Substitutions in a nanobody designed against a DUF2199 domain-containing protein

Target, a DUF2199 domain-containing protein from Bacteroidota: MPLCFGNEYPAYYYAVPPDEREQRIEYGGSWCYVDEEHFFHRGRLTIPIIDYHEDLVFNVWTTISEDNFCLRMDLWEDPNRINQEPYFGWMQTDVPTYGKTISLKTIAIEQELGLIPEIKMIEENHPLTLDQENGITFEKATAIVNEIMKIQHGKS

Starting nanobody (both chains are numbered sequentially): QVQLQESGGGLVQAGGSLRLSCAASGSRVRVSYIGWYRQAPGKEREFVAAISWIGRTDYADSVKGRFTISRDNAKNTVYLQMNSLKPEDTAVYYCAVIRRRDFEVLYWGQGTQVTVSS

In silico complex, binder last:
Amino acid sequence: MPLCFGNEYPAYYYAVPPDEREQRIEYGGSWCYVDEEHFFHRGRLTIPIIDYHEDLVFNVWTTISEDNFCLRMDLWEDPNRINQEPYFGWMQTDVPTYGKTISLKTIAIEQELGLIPEIKMIEENHPLTLDQENGITFEKATAIVNEIMKIQHGKS
Amino acid sequence: QVQLQESGGGLVQAGGSLRLSCAASGSRVRVSYIGWYRQAPGKEREFVAAISWIGRTDYADSVKGRFTISRDNAKNTVYLQMNSLKPEDTAVYYCAVIRRRDFEVLYWGQGTQVTVSS
Repeated sequence: MPLCFGNEYPAYYYAVPPDEREQRIEYGGSWCYVDEEHFFHRGRLTIPIIDYHEDLVFNVWTTISEDNFCLRMDLWEDPNRINQEPYFGWMQTDVPTYGKTISLKTIAIEQELGLIPEIKMIEENHPLTLDQENGITFEKATAIVNEIMKIQHGKS
Repeated sequence: QVQLQESGGGLVQAGGSLRLSCAASGSRVRVSYIGWYRQAPGKEREFVAAISWIGRTDYADSVKGRFTISRDNAKNTVYLQMNSLKPEDTAVYYCAVIRRRDFEVLYWGQGTQVTVSS
């Protein structure tokens, strides 16, 4: 059963007209900025599965301030980056089955070199926040995965 | 507030080389598109070259193949290597912070004189 899903770009990427993207966007796989003004980075949103040995994972995009973006780039190959305070951001991915998740509040927590940050939801009373905080059963995880696969299969 | 400090100008014989430097400091310079303009006596300022934070370059046609722009992000410094210099390259060279989408200059340096003698 696939337990990892993700999007290639932040939502803001698609707001830029396609014929303007080359001029206005710089992209590095796990980071992106637009007009030297709007900054984004990719993170790993983990939902614990209480009664299983693996977790449900979404690779998501969140905003990041210019200052924190530059700090992350300065520390890109520094193993001490794991000691940084978390980076605030706004969600830039609609997480499947969780309704509207764009613009929800997040923090990004640096990980070991070679890993993208872990994303923690801090938006109160949202189903995604509650599931991440409390974990989900394997039965619920299976239901979520089946729903995502129906959506993807219906589009193929 | 952004400060741009140019250096490396001077007098050189035709066919020679010079390397200009621009040290940038202040807020919001790290991801800036930085480059060079020049102004010869009695002429308007003209674009020479620019480089993005990730290393994407643009050059004026008149300098392609002779000038190379590079960037050291750790030092926040941009370099212009000028080879095969000609008397028509004589100008004041200005470092500039440029908005890449439309090439509007947001900040100018003070300029450094380059003089190429025949």

All structures here are computer predictions, and every effect described is calculated from the modelled interface rather than measured.

1. Arg56, in the nanobody's CDR2, forms a salt bridge with target Glu22 and a hydrogen bond to its backbone. Would the Arg56Asn variant be predicted to bind less well than the parent sequence, meaning the best design so far? Yes, less well. Its position on the target is uncertain, but asparagine is short and neutral, so it probably cannot replace arginine's reach and charge.

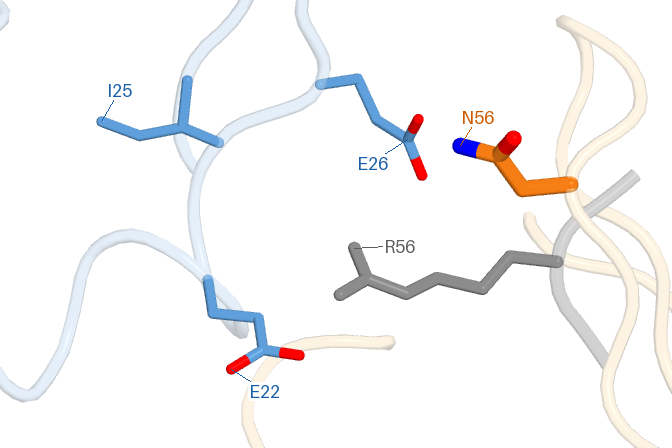
Arg56Asn near target Glu22, Ile25 and Glu26, with the old side chain gray, the new one orange and target residues blue. Each close-up shows one of several predicted models, with close polar atoms joined by dashes; the text goes by what most predictions agree on, which may be fewer bonds.

2. Arg101 in CDR3 pairs with target Asp35 but also lies against the like-charged target Arg24. Does Arg101Glu make the nanobody stick better in the model? No, it makes predicted binding worse, and no reliable arrangement emerges. Glutamate might suit Arg24, but it would repel Asp35, which seems to be the more important partner.

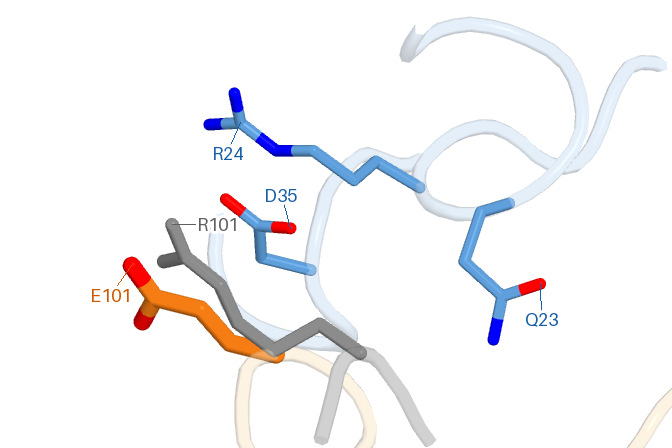
Arg101Glu, laid onto the parent's pose, with target Gln23, Arg24 and Asp35.

3. Phe103 in CDR3 only grazes target Gln23. Is Phe103Ser predicted to improve binding, or is it a liability? Neither; it is about neutral. Serine grazes Gln23 too, suggesting that the aromatic ring contributes little. Elsewhere, nanobody Arg100 gains contact with target Glu36, while nanobody Arg56 loses its salt bridge to Glu22. The parent sequence is retained.

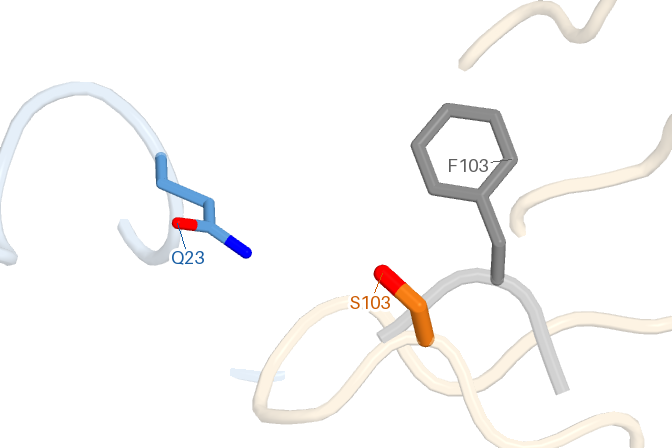
Phe103Ser beside target Gln23.

4. Arg100 in CDR3 hydrogen-bonds with target Gln23 and forms a salt bridge with target Glu26. Relative to the parent sequence, is the Arg100His variant a tighter or a looser predicted binder? Looser. The model cannot place it with confidence. Histidine is shorter and mostly uncharged at neutral pH, so the pairing with Glu26 is probably lost.

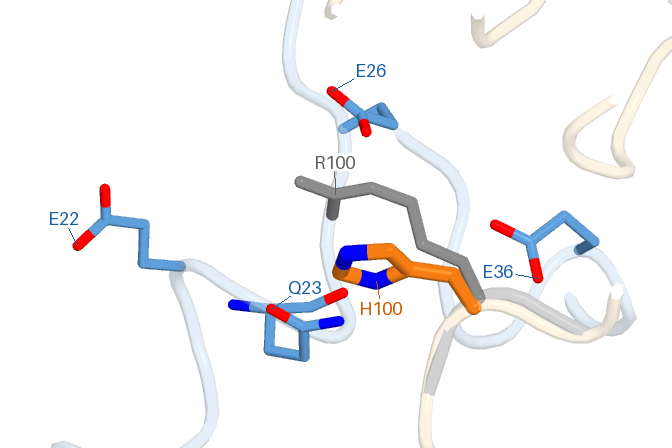
Arg100His, laid onto the parent's pose, with target Glu22, Gln23, Glu26 and Glu36.

5. Ile54 in CDR2 rests against target Glu26 and Trp31, and Arg100 engages target Gln23 and Glu26. What is the expected effect of Ile54Met together with Arg100Lys? Little change in binding is expected, although the variant's placement is uncertain. Methionine stays hydrophobic and lysine stays positive, which may preserve the essential chemistry, but their separate effects are unknown. Neither is carried forward.

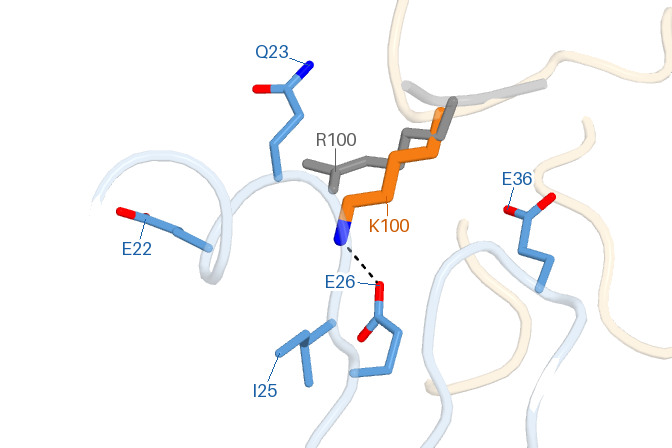
Arg100Lys with target Glu22, Gln23, Ile25, Glu26 and Glu36.

6. Arg28 in CDR1 forms a salt bridge with target Glu66, while Ile54 contacts target Glu26 and Trp31. Would a variant with Arg28Ser and Ile54Val be predicted to bind less well than the parent sequence? No, it would bind better, and it becomes the new parent. Ser28 only brushes Glu66, and Val54 keeps isoleucine's partners. Nanobody Ser52 now hydrogen-bonds to Glu26 and Arg100 reaches target Glu36, though the Arg56 salt bridge to Glu22 and the bond from Arg100's backbone to Gln23 disappear. Smaller side chains may let the loops settle differently, but neither substitution can be credited alone.

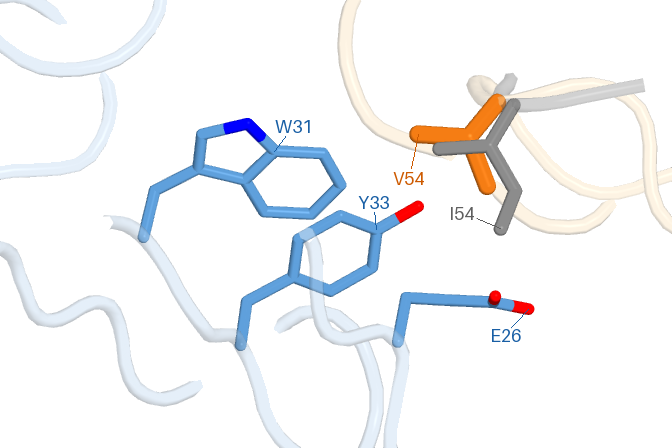
Ile54Val with target Glu26, Trp31 and Tyr33.

7. Val31 in CDR1 sits against the target's aromatic Tyr33, Phe39 and Phe69. Arg100 now forms salt bridges with target Glu26 and Glu36, touches Asp35 and bonds to the backbone of Gln23. Do Val31Thr and Arg100Leu together strengthen predicted binding? No, they make it far worse, leaving no dependable model of the complex. Threonine brings a hydroxyl to an aromatic patch, and leucine removes a positive charge from an acidic one. Either or both could be responsible.

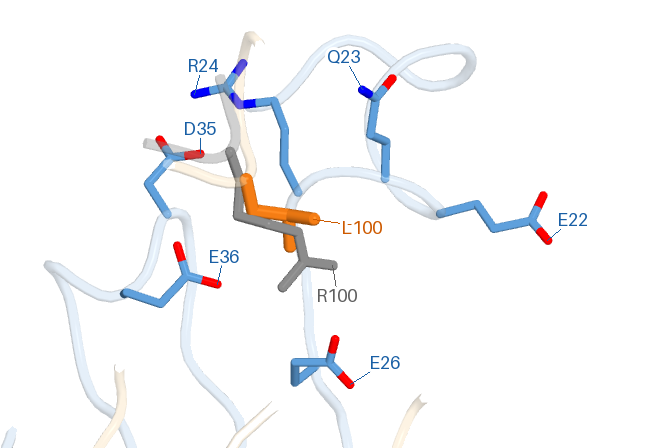
Arg100Leu with target Glu22, Gln23, Arg24, Glu26, Asp35 and Glu36.

8. Asp102 in CDR3 has no consistent contact with the target. Is Asp102Thr a predicted improvement or a liability? It is a large liability, and the binding arrangement becomes uncertain. Target contacts do not explain this. The aspartate may help shape the loop that presents the neighbouring Arg100 and Arg101.

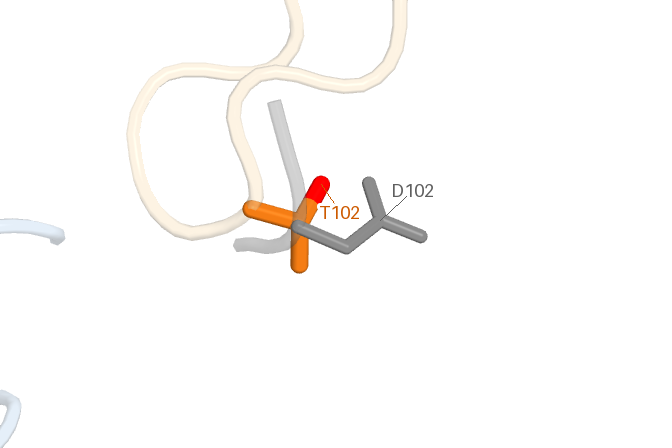
Asp102Thr, laid onto the parent's pose, with no target residue close enough to be drawn.

9. Arg101 still lies against target Arg24 and pairs with Asp35. Is the Arg101Val variant a tighter or a looser predicted binder than the parent sequence? Much looser, with no well-defined placement. Valine and glutamate both remove the like-charge encounter with Arg24, yet both fare worse than arginine. A long, positive side chain that reaches Asp35 appears to be worth that cost.

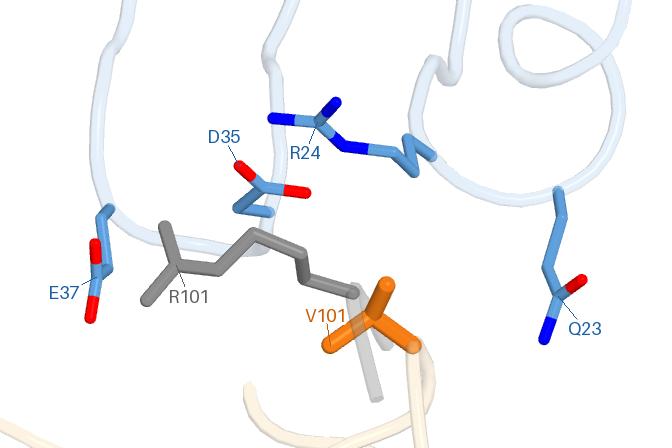
Arg101Val with target Gln23, Arg24, Asp35 and Glu37.

10. Ser52 in CDR2 touches target Glu26 and hydrogen-bonds to it. What is the expected effect of Ser52Thr? It is expected to enhance binding, and it joins the parent sequence. Threonine stays against Glu26 without the hydrogen bond. Meanwhile, the backbone of nanobody Val31 bonds to target Glu66, nanobody Trp53 meets target Cys70, and Arg100 meets target Arg24. The added methyl group may adjust how the loops sit, spreading the benefit across the interface.

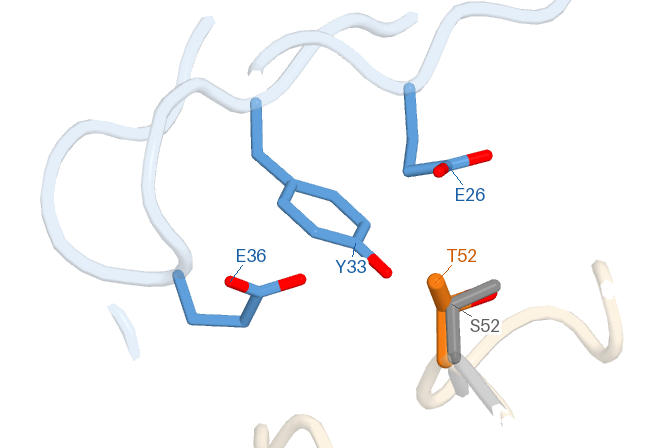
Ser52Thr with target Glu26, Tyr33 and Glu36.

11. The nanobody's own Tyr33, in CDR1, makes only glancing contact with target Gln23 and Glu36. Would the Tyr33Gln variant be predicted to bind less well than the parent sequence? Yes, far less well, and its position on the target is unresolved. Such light contacts hardly account for the drop. The tyrosine may instead support the surrounding loops in a way that flexible glutamine cannot.

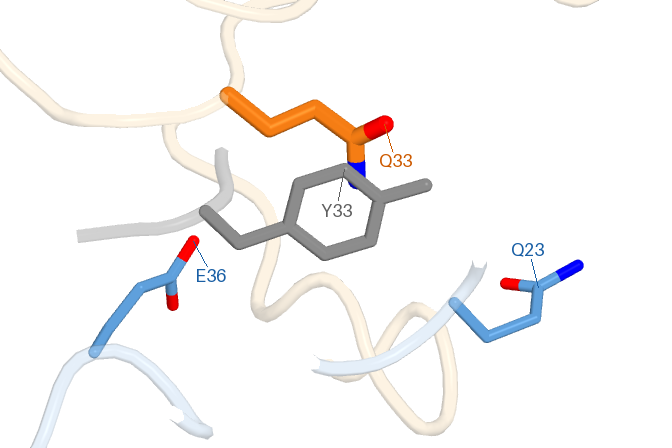
Nanobody Tyr33Gln with target Gln23 and Glu36.

12. Val31 contacts target Tyr33, Glu36, Phe39 and Glu66, while Val54 lies against target Glu26, Trp31 and Tyr33. Do Val31Ile and Val54Arg together make the nanobody stick better in the model? No, predicted binding is far worse, and no trustworthy arrangement is found. Both substitutions add bulk where valine may already fill the space, and arginine also brings charge to a partly aromatic surface. The blame cannot be assigned to either one.

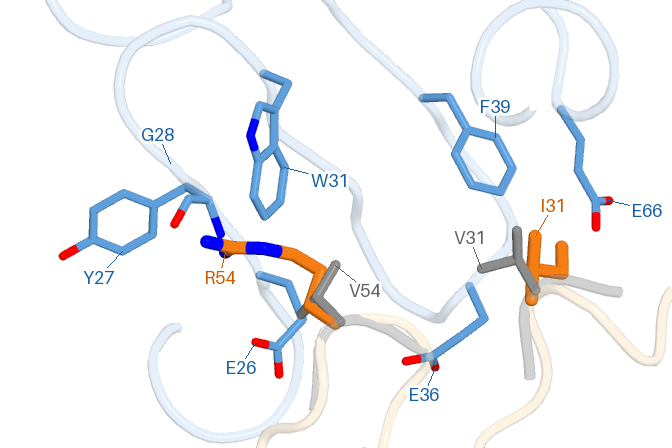
Val31Ile and Val54Arg, laid onto the parent's pose, with target Glu26, Tyr27, Gly28, Trp31, Glu36, Phe39 and Glu66.

13. Arg99 in CDR3 just skims target Glu37. Is Arg99Phe predicted to help binding, or is it a liability? It is a severe liability, and the modelled complex becomes unreliable. Direct contact explains little here. Arginine may offer longer-range attraction to the acidic Asp35 and Glu37 region, or it may help maintain the shape of CDR3.

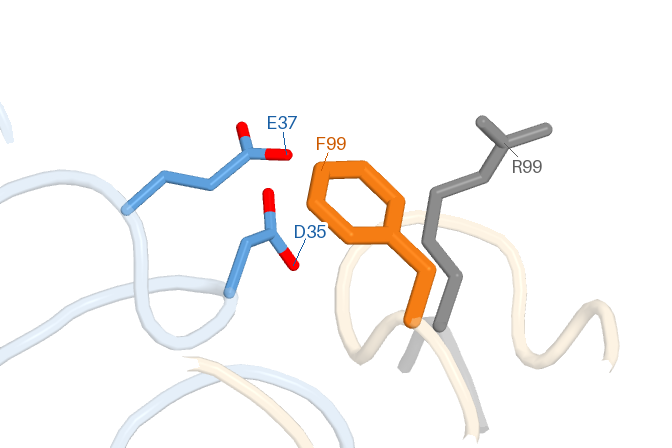
Arg99Phe, laid onto the parent's pose, with target Asp35 and Glu37.

14. Arg30 in CDR1 lies along target Cys70 and forms a salt bridge with Asp74, while nanobody Tyr33 lightly touches target Gln23 and Glu36. With Arg30His and Tyr33Phe, is predicted binding tighter or looser than for the parent sequence? Much looser, without a clear placement. Histidine probably gives up the salt bridge, and phenylalanine keeps the ring but drops its hydroxyl. This pairing cannot show how much each loss matters.

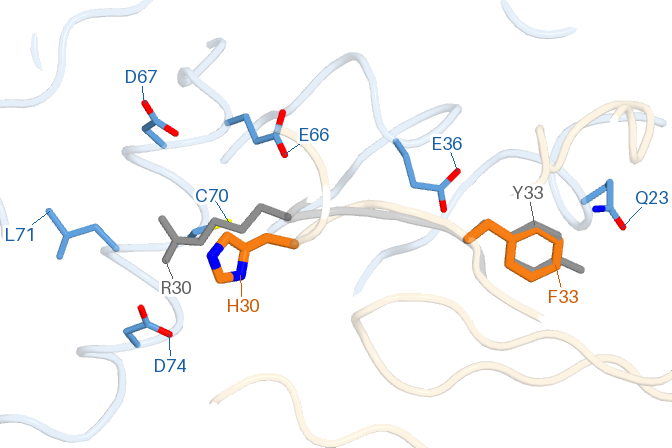
Arg30His and Tyr33Phe, laid onto the parent's pose, with target Gln23, Glu36, Glu66, Asp67, Cys70, Leu71 and Asp74.

15. Trp53 in CDR2 rests on Phe69, Cys70 and Met73 of a target helix. What is the expected effect of Trp53Met? It is expected to enhance binding greatly, and the substitution is kept. Methionine retains Phe69 and contacts target Tyr33 in place of Cys70 and Met73. Nanobody Ser28 gains a hydrogen bond to target Glu66, while Val31 loses its backbone bond there and its contact with target Tyr33. A slim, flexible hydrophobic chain probably fits between the aromatic rings better than rigid tryptophan does.

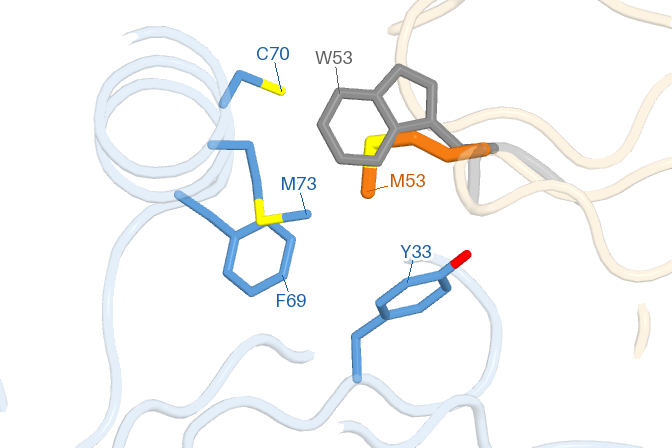
Trp53Met with target Tyr33, Phe69, Cys70 and Met73.

16. Arg30 continues to contact target Cys70 and pair with Asp74. Would the Arg30Gln variant be predicted to bind less well than the parent sequence? Yes, far less well, and the model no longer settles on an arrangement. Glutamine can hydrogen-bond but is shorter and uncharged. Together with the histidine-containing variant, this suggests that the salt bridge to Asp74 is an important anchor.

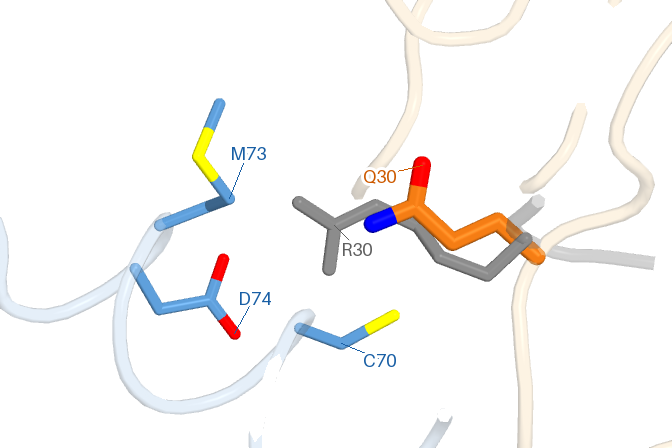
Arg30Gln, laid onto the parent's pose, with target Cys70, Met73 and Asp74.

The best design overall is variant 15, which carries Arg28Ser, Ser52Thr, Trp53Met and Ile54Val. Its interface is confidently modelled, and it is predicted to bind far better than the starting nanobody.

Final sequence: QVQLQESGGGLVQAGGSLRLSCAASGSSVRVSYIGWYRQAPGKEREFVAAITMVGRTDYADSVKGRFTISRDNAKNTVYLQMNSLKPEDTAVYYCAVIRRRDFEVLYWGQGTQVTVSS

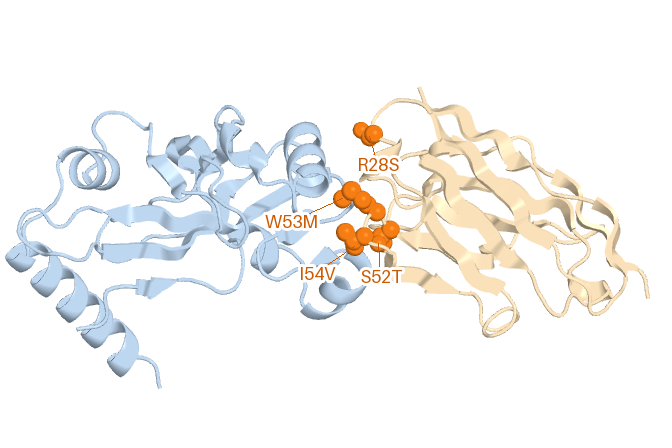
The whole final complex, with the target pale blue, the nanobody pale orange and side chains that differ from the start as orange spheres.

What does this target want from a binder? The predictions favor long, positive side chains facing its acidic residues. In the final model, nanobody Arg30 pairs with target Asp74, Arg56 with Glu26, Arg100 with Glu26 and Glu36, and Arg101 with Asp35 and Glu37. Lysine may be tolerated at position 100, though that evidence is uncertain. Not every acid needs a charged partner, since a hydrogen bond from Ser28 appears to suffice at target Glu66.

Against the target's aromatic surface, the predictions favor modestly sized hydrophobic residues: nanobody Val31 at Phe39, Met53 between Tyr33 and Phe69, and Val54 at Trp31. At nearby position 52, threonine is preferred to serine beside target Glu26.

The predictions argue against removing the positive charge at nanobody positions 30, 56, 100 and 101, and against bulky tryptophan at 53. Enlarging positions 31 and 54 together is also disfavored. Light contact is no guarantee that a position is free to change: Phe103 tolerates serine, but the nanobody's Tyr33, Arg99 and Asp102 are best kept, even though they have little or no contact with the target.